Interviewer: A lone arginine sits on a strand in this site, which is otherwise rich in hydrophobic side chains. The target is a Bet v I/Major latex protein from sunflower, Helianthus annuus, and the binder is a 67-residue helical minibinder.

Target: MEVSMEVEVASSLSSEKLFKLYNNYDTIAPKVDPQSFKSITLIQGDGGVGSIISTVYGDGSTSKHTVDAIDTSNHLISYTYFEGDVFKGIIEKITHHIKFTPSPNGGAIYKRTVIFKCIGDAKLSDEAMNISKETIKNIFKGMESYAIAHPEDF

Starting binder: MSKAEKQKERIVEKFVKILKKNGFSDEEVKEYEKALKGLSLYELATFAYVMAAIIEEKKKKRKKKKQ

What are we judging the edits by?

Designer: All the structures and binding effects here are computed, not measured. Each variant is built on the running best and compared with it.

Interviewer: Does E43F/F47Y/Y49I reduce binding to the target?

Designer: Yes, predicted binding falls sharply. All three positions lie on binder helix 3. Its Glu43 hydrogen-bonds to target Ser61, its Phe47 rests on target Val86, and its Tyr49 reaches target Met5, Val114 and Phe116. The variant has no reliable placement, so I can't apportion the loss.

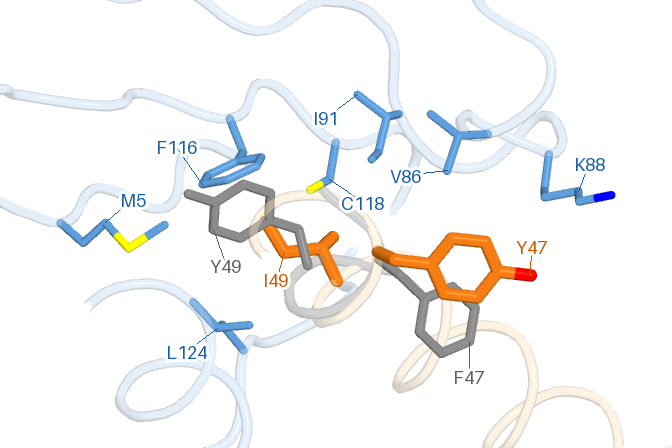
Y49I and F47Y near target Met5, Val86 and Phe116, with old side chains gray, new ones orange and target residues blue. Only one of the repeated predictions is pictured each time, with dashes for its possible hydrogen bonds; the text counts only contacts that most of the models share.

Interviewer: What would you expect from E43S alone?

Designer: Expect much weaker binding. Binder Glu43 sits near the like-charged target Asp59, but it also lies against target Tyr57 and Val86 and bonds to Ser61. Serine may be too short to replace those contacts, though the new pose is uncertain.

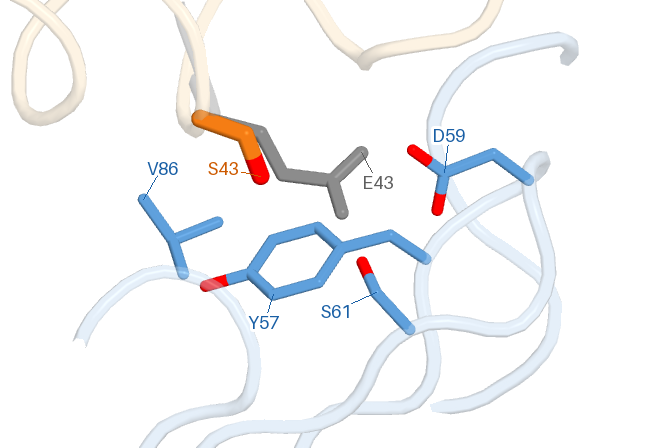
E43S beside target Tyr57, Asp59, Ser61 and Val86.

Interviewer: Does L41H/M51Y/A52I cost us anything?

Designer: Yes, a great deal of predicted binding. Binder Leu41 covers target Thr135 and Ile139, while binder Met51 and Ala52 meet target Ala128 and Leu124. Added polarity or bulk could spoil that fit, but there is no dependable pose to check.

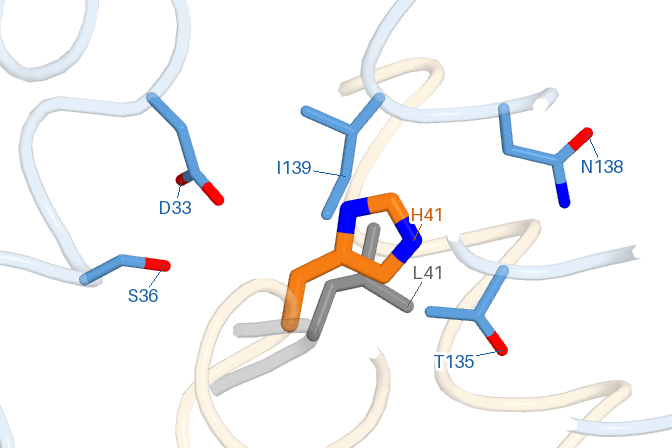
L41H near target Thr135, Asn138 and Ile139.

Interviewer: Is complex formation favoured or disfavoured by E43S/Y49F/M51K?

Designer: Strongly disfavoured in the prediction, with no settled pose. Y49F removes the hydroxyl of a tyrosine that hydrogen-bonds to target Ser132, and M51K puts a charge where methionine meets target Ala128. E43S is damaging alone, so their share is unclear.

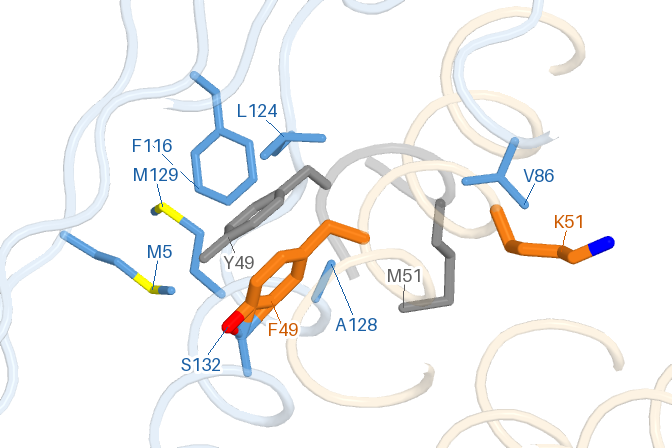
Y49F and M51K among target Phe116, Ala128 and Ser132.

Interviewer: True or false: I11K/Y42W/A45S would boost affinity.

Designer: False; predicted affinity goes down. On binder helix 1, Lys11 gains a salt bridge to target Glu134 and a hydrogen bond to Asn138. Binder Trp42 keeps the tyrosine's neighbours and bonds to target Tyr25, while binder Ser45 makes a backbone hydrogen bond with target Ser132. These gains don't explain the decline; perhaps they fail to repay the cost of taking polar groups out of water.

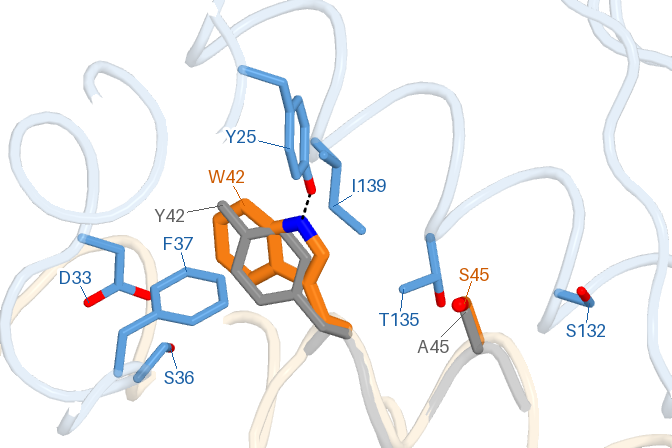
Y42W and A45S with target Tyr25, Phe37, Ser132 and Thr135.

Interviewer: Is the E43W/F47M/A53V variant predicted to bind more strongly?

Designer: No, it appears to bind far more weakly and cannot be placed with confidence. Tryptophan replaces the glutamate bonded to target Ser61, while the other edits alter side chains touching target Val86 and Ile90. Crowding is possible, but that is a guess.

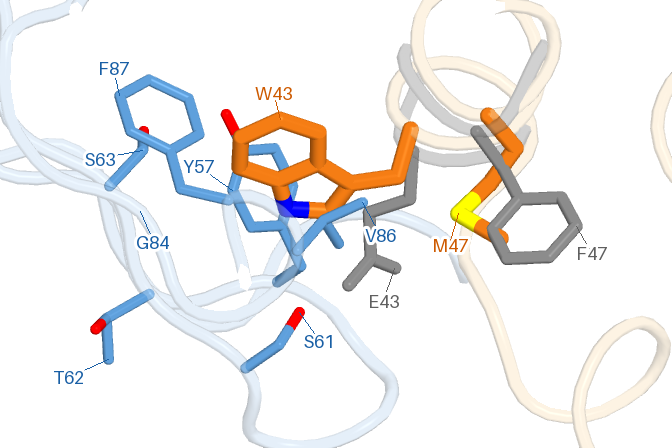
E43W and F47M near target Tyr57, Ser61 and Val86.

Interviewer: Does V12I/A48S/Y49P reduce binding?

Designer: Yes, it reduces modelled binding. Binder Pro49 still touches target Phe116 and Leu124 but loses the tyrosine's reach to Met5, Val114 and Ser132. Binder Ser48 bonds to the backbone of target Ser132, and binder position 12 has no steady contact either way. A less well filled pocket plausibly outweighs the new bond.

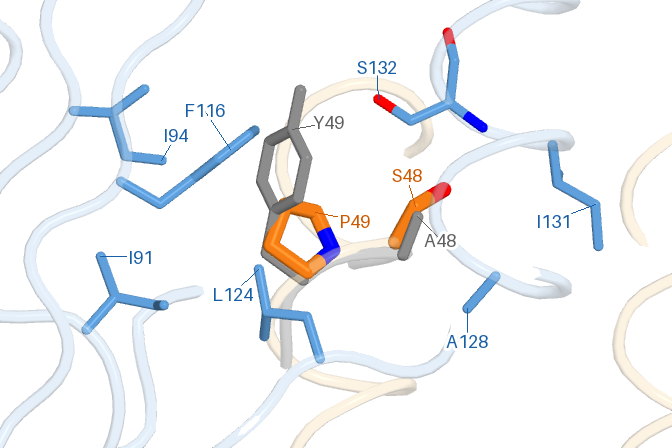
Y49P and A48S with target Phe116, Leu124 and Ser132.

Interviewer: What would you expect if E56Y were applied?

Designer: Expect weaker binding, likely. Binder Glu56, further along helix 3, only grazes target Lys123. Tyrosine lies against target Asp121 and Ala122 instead, and binder Val50 loses target Phe87. A negative charge near that lysine may be worth more than the ring's packing.

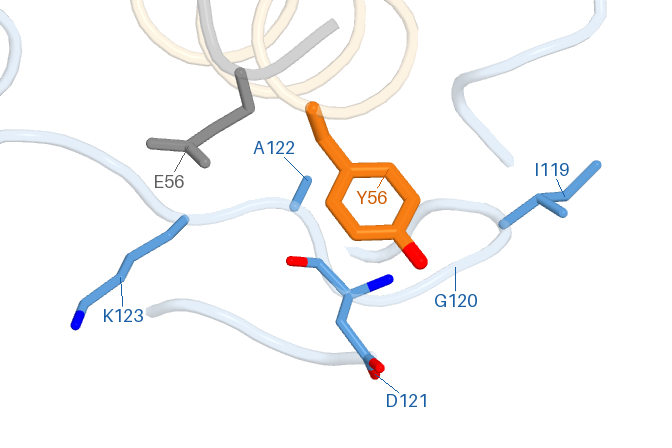
E56Y beside target Asp121, Ala122 and Lys123.

Interviewer: Does R10E/L41Y/A48L cost us any binding?

Designer: Yes, binding is predicted to drop. Binder Arg10, on helix 1, gives up its salt bridge to target Glu134, and glutamate finds no partner. Binder Tyr41 keeps the leucine's contacts, while binder Leu48 trades target Ala128 for Ile131. The lost charge pair is a reasonable suspect, though it isn't isolated.

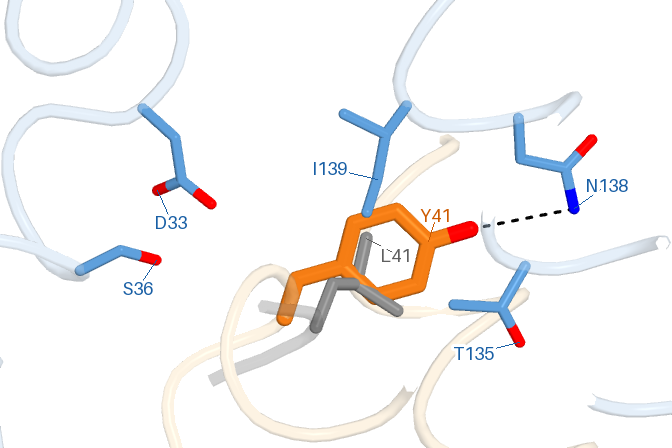
L41Y near target Thr135, Asn138 and Ile139.

Interviewer: Is complex formation favoured or disfavoured by I11Q?

Designer: Heavily disfavoured, as computed. Binder Ile11 lies against target Glu134, and with glutamine no trustworthy pose emerges. A branched hydrophobic side chain may help seat helix 1, since even a charged target residue offers carbon atoms to pack against.

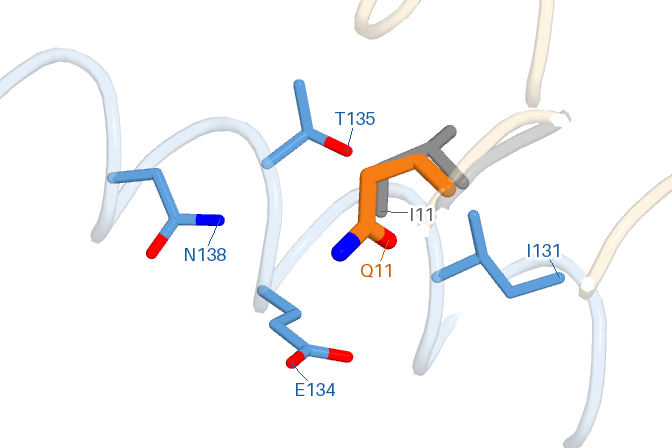
I11Q with target Ile131, Glu134, Thr135 and Asn138.

Interviewer: True or false: I11R would raise affinity.

Designer: False; predicted affinity falls steeply. Arginine could in principle pair with target Glu134, but no reliable pose supports that. Like the glutamine and lysine variants, this suggests that binder position 11 prefers a nonpolar residue.

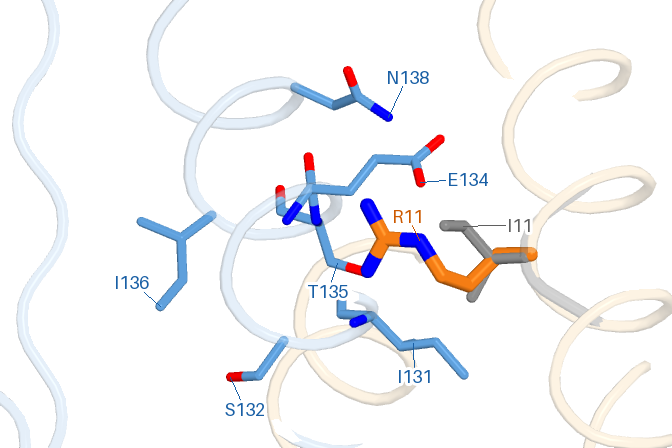
I11R, with the variant laid onto the earlier design's pose, near target Ile131, Glu134 and Asn138.

Interviewer: Is the K60E variant predicted to bind more strongly?

Designer: Yes, it appears to bind far more strongly, and it becomes the running best. Binder Lys60, late in helix 3, just brushes target Asp121, and glutamate makes no steady contact, so local contacts don't explain the gain. Elsewhere, binder Ile11, Phe15 and Tyr42 pick up target Ile131, Ala128 and Tyr57 respectively, while binder Tyr49 and Ala53 lose target Leu124 and Ile90. The charge reversal may shift how the binder sits.

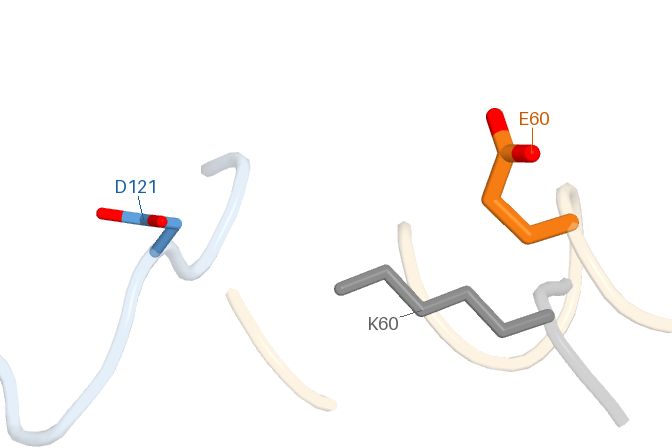
K60E near target Asp121.

Interviewer: Does I18L/A45E/V50P reduce binding?

Designer: No, it increases predicted binding, and all three edits join the running best. Binder Glu45 keeps the alanine's contacts, adds target Ile136 and forms a salt bridge with target Arg112, that strand arginine. Binder Pro50 sits against target Phe87, Ile90 and Ile91, and Leu18 on binder helix 1 trades target Ile131 for Ala128. The charge pair is an attractive explanation, but the edits come together.

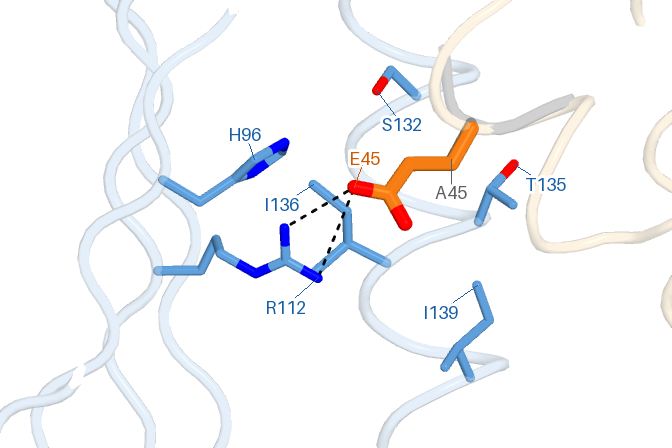
A45E with target Arg112, Ser132, Thr135 and Ile136.

Interviewer: What would you expect from A35E/F47Y/K66A?

Designer: Expect stronger binding, probably; this set is carried forward too. On binder helix 2, Glu35 forms a salt bridge with target Lys88 where alanine has no steady partner. Binder Tyr47 keeps the phenylalanine's contacts with target Val86 and Lys88, and binder position 66 stays off the interface. Charge pairing may help again, though no edit is isolated.

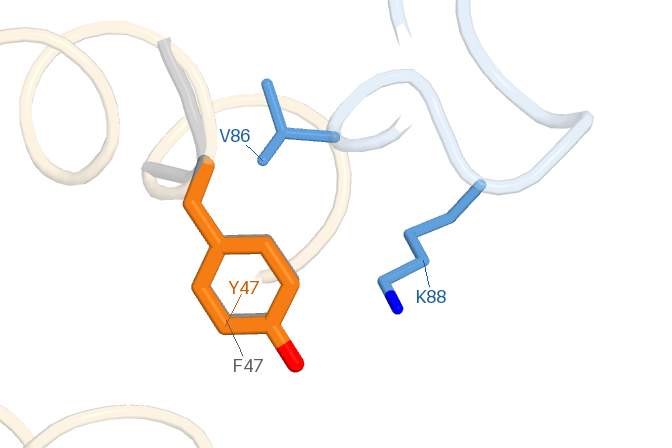
F47Y beside target Val86 and Lys88.

Interviewer: Does E43S/A48L/Y49G cost us anything?

Designer: Yes, the predicted loss is large. Binder Tyr49 now fills a pocket including target Met5, Ile91, Ile94, Val114, Phe116 and Met129, which glycine scarcely reaches. Binder Ser43 bonds to target Asp59 but lets go of Ser61 and Val86, and binder Leu48 adds target Ile131 and Thr135. The emptied pocket probably contributes, and glycine also tends to loosen helices.

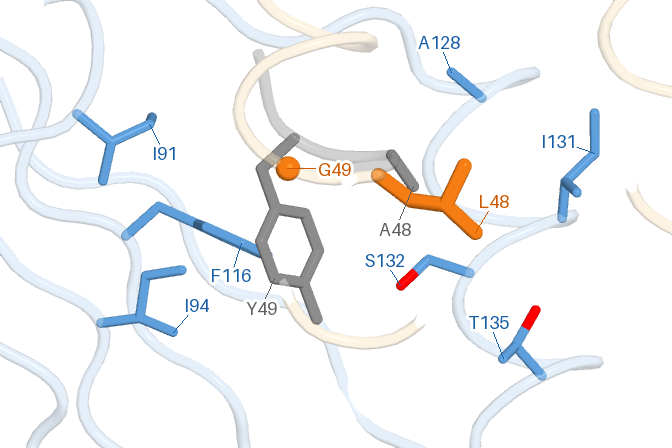
Y49G and A48L among target Ile91, Phe116, Ile131 and Ser132.

Interviewer: Is complex formation favoured or disfavoured by F15M?

Designer: Neither; the prediction is about the same, so the running best keeps Phe15 on helix 1. Both side chains rest on target Ile131, suggesting that this hydrophobic contact doesn't need a ring.

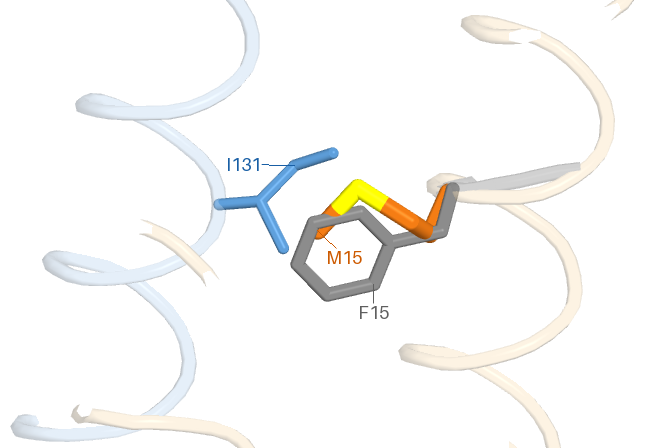
F15M beside target Ile131.

Interviewer: True or false: L41Y/E43S/A48L would boost affinity.

Designer: False; computed affinity goes down. Binder Tyr41 gains hydrogen bonds with target Ser36 and Asn138, binder Ser43 again swaps target Ser61 for Asp59, and binder Leu48 adds target Ile131. However, binder Glu45 and Tyr49 both lose their hydrogen bonds to target Ser132. The new contacts may come at the expense of how helix 3 is seated.

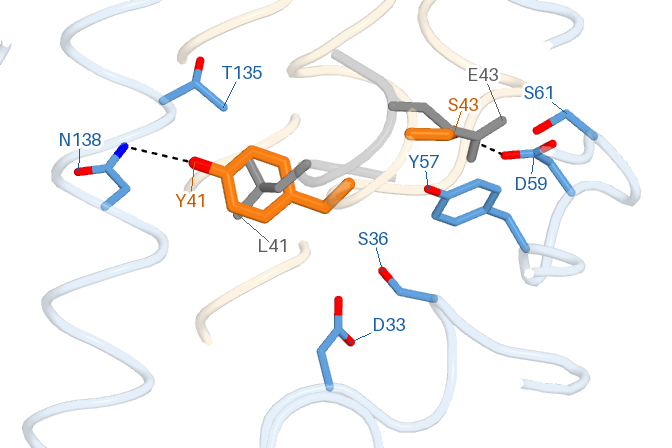
E43S and L41Y with target Ser36, Tyr57, Asp59 and Asn138.

Interviewer: Is the K63A variant predicted to bind more strongly?

Designer: No, it appears comparable and isn't kept. Near this end of binder helix 3, neither lysine nor alanine makes lasting contact with the target.

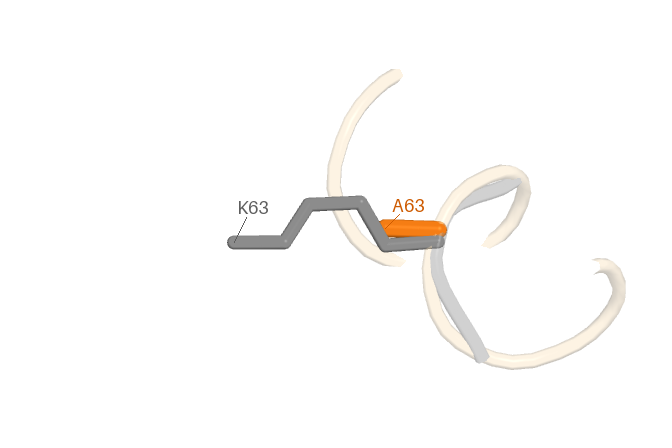
K63A, with no target residue close enough to be drawn.

Interviewer: Does E35I/I54R/E56F reduce binding?

Designer: Yes, it greatly reduces predicted binding. E35I removes the salt bridge to target Lys88. Binder Phe56 keeps target Leu124 but loses the glutamate's contacts with Lys123 and Ser125. Binder Arg54 still touches target Ile90 and adds bonds to the backbone of Val86 and Lys88. Removing two acids beside target lysines may outweigh those bonds.

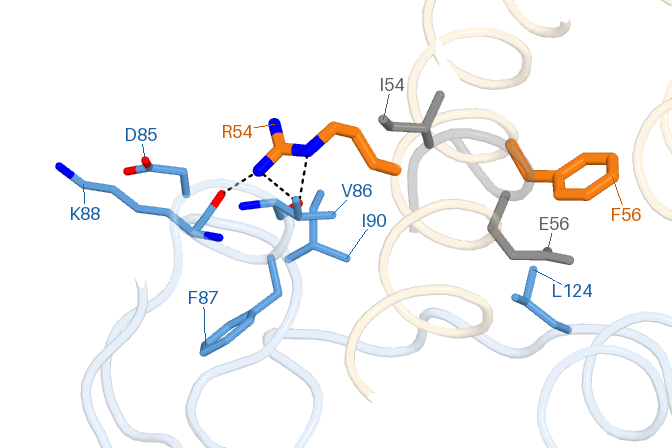
E56F and I54R, with the old binder laid onto the new pose, near target Val86, Lys88, Ile90 and Leu124.

Interviewer: Which design comes out best overall?

Designer: The one carrying I18L/A35E/A45E/F47Y/V50P/K60E/K66A. It is predicted to bind far better than the start, with a confidently modelled interface.

Final binder: MSKAEKQKERIVEKFVKLLKKNGFSDEEVKEYEKELKGLSLYELETYAYPMAAIIEEKKEKRKKKAQ

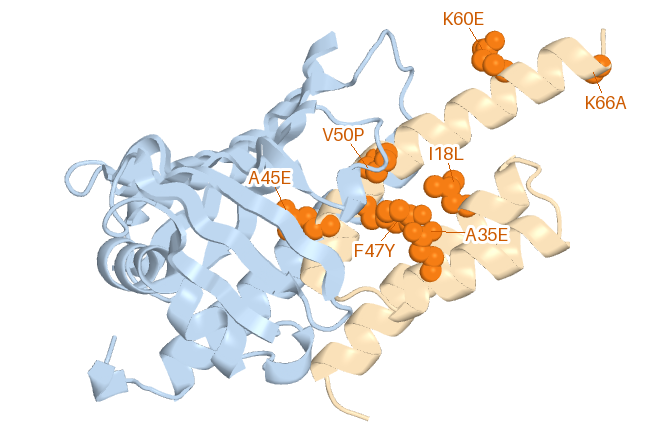
The whole final complex, with the target pale blue, the binder pale orange and side chains that differ from the start as orange spheres.

Interviewer: So what does this target want from a binder?

Designer: The predictions favour an interface carried by binder helix 3, with a large aromatic at 49 facing target Phe116 and another at 42 facing target Tyr25 and Phe37. They favour keeping the binder's glutamate at 43 and, on helix 1, its nonpolar isoleucine at 11, both supported by single edits. Leucine at 41 and a small residue at 48 also look preferable, though the evidence for them, as for the aromatics, comes from combined edits. Binder position 15 accepts either phenylalanine or methionine.

They also favour complementary charges. In the final model, binder Glu45, Glu35 and Glu60 pair with target Arg112, Lys88 and Lys123 respectively, although only K60E shows its benefit alone. Binder Arg10 and Lys14 pair with target Glu134, and binder Lys21 with target Glu127.

On the binder, the predictions argue against polar residues at 11, replacing Glu43, shrinking Tyr49 and putting an aromatic at 56. Be wary, too, of judging an edit by its new hydrogen bonds, since several variants gain them and are still predicted to bind more weakly.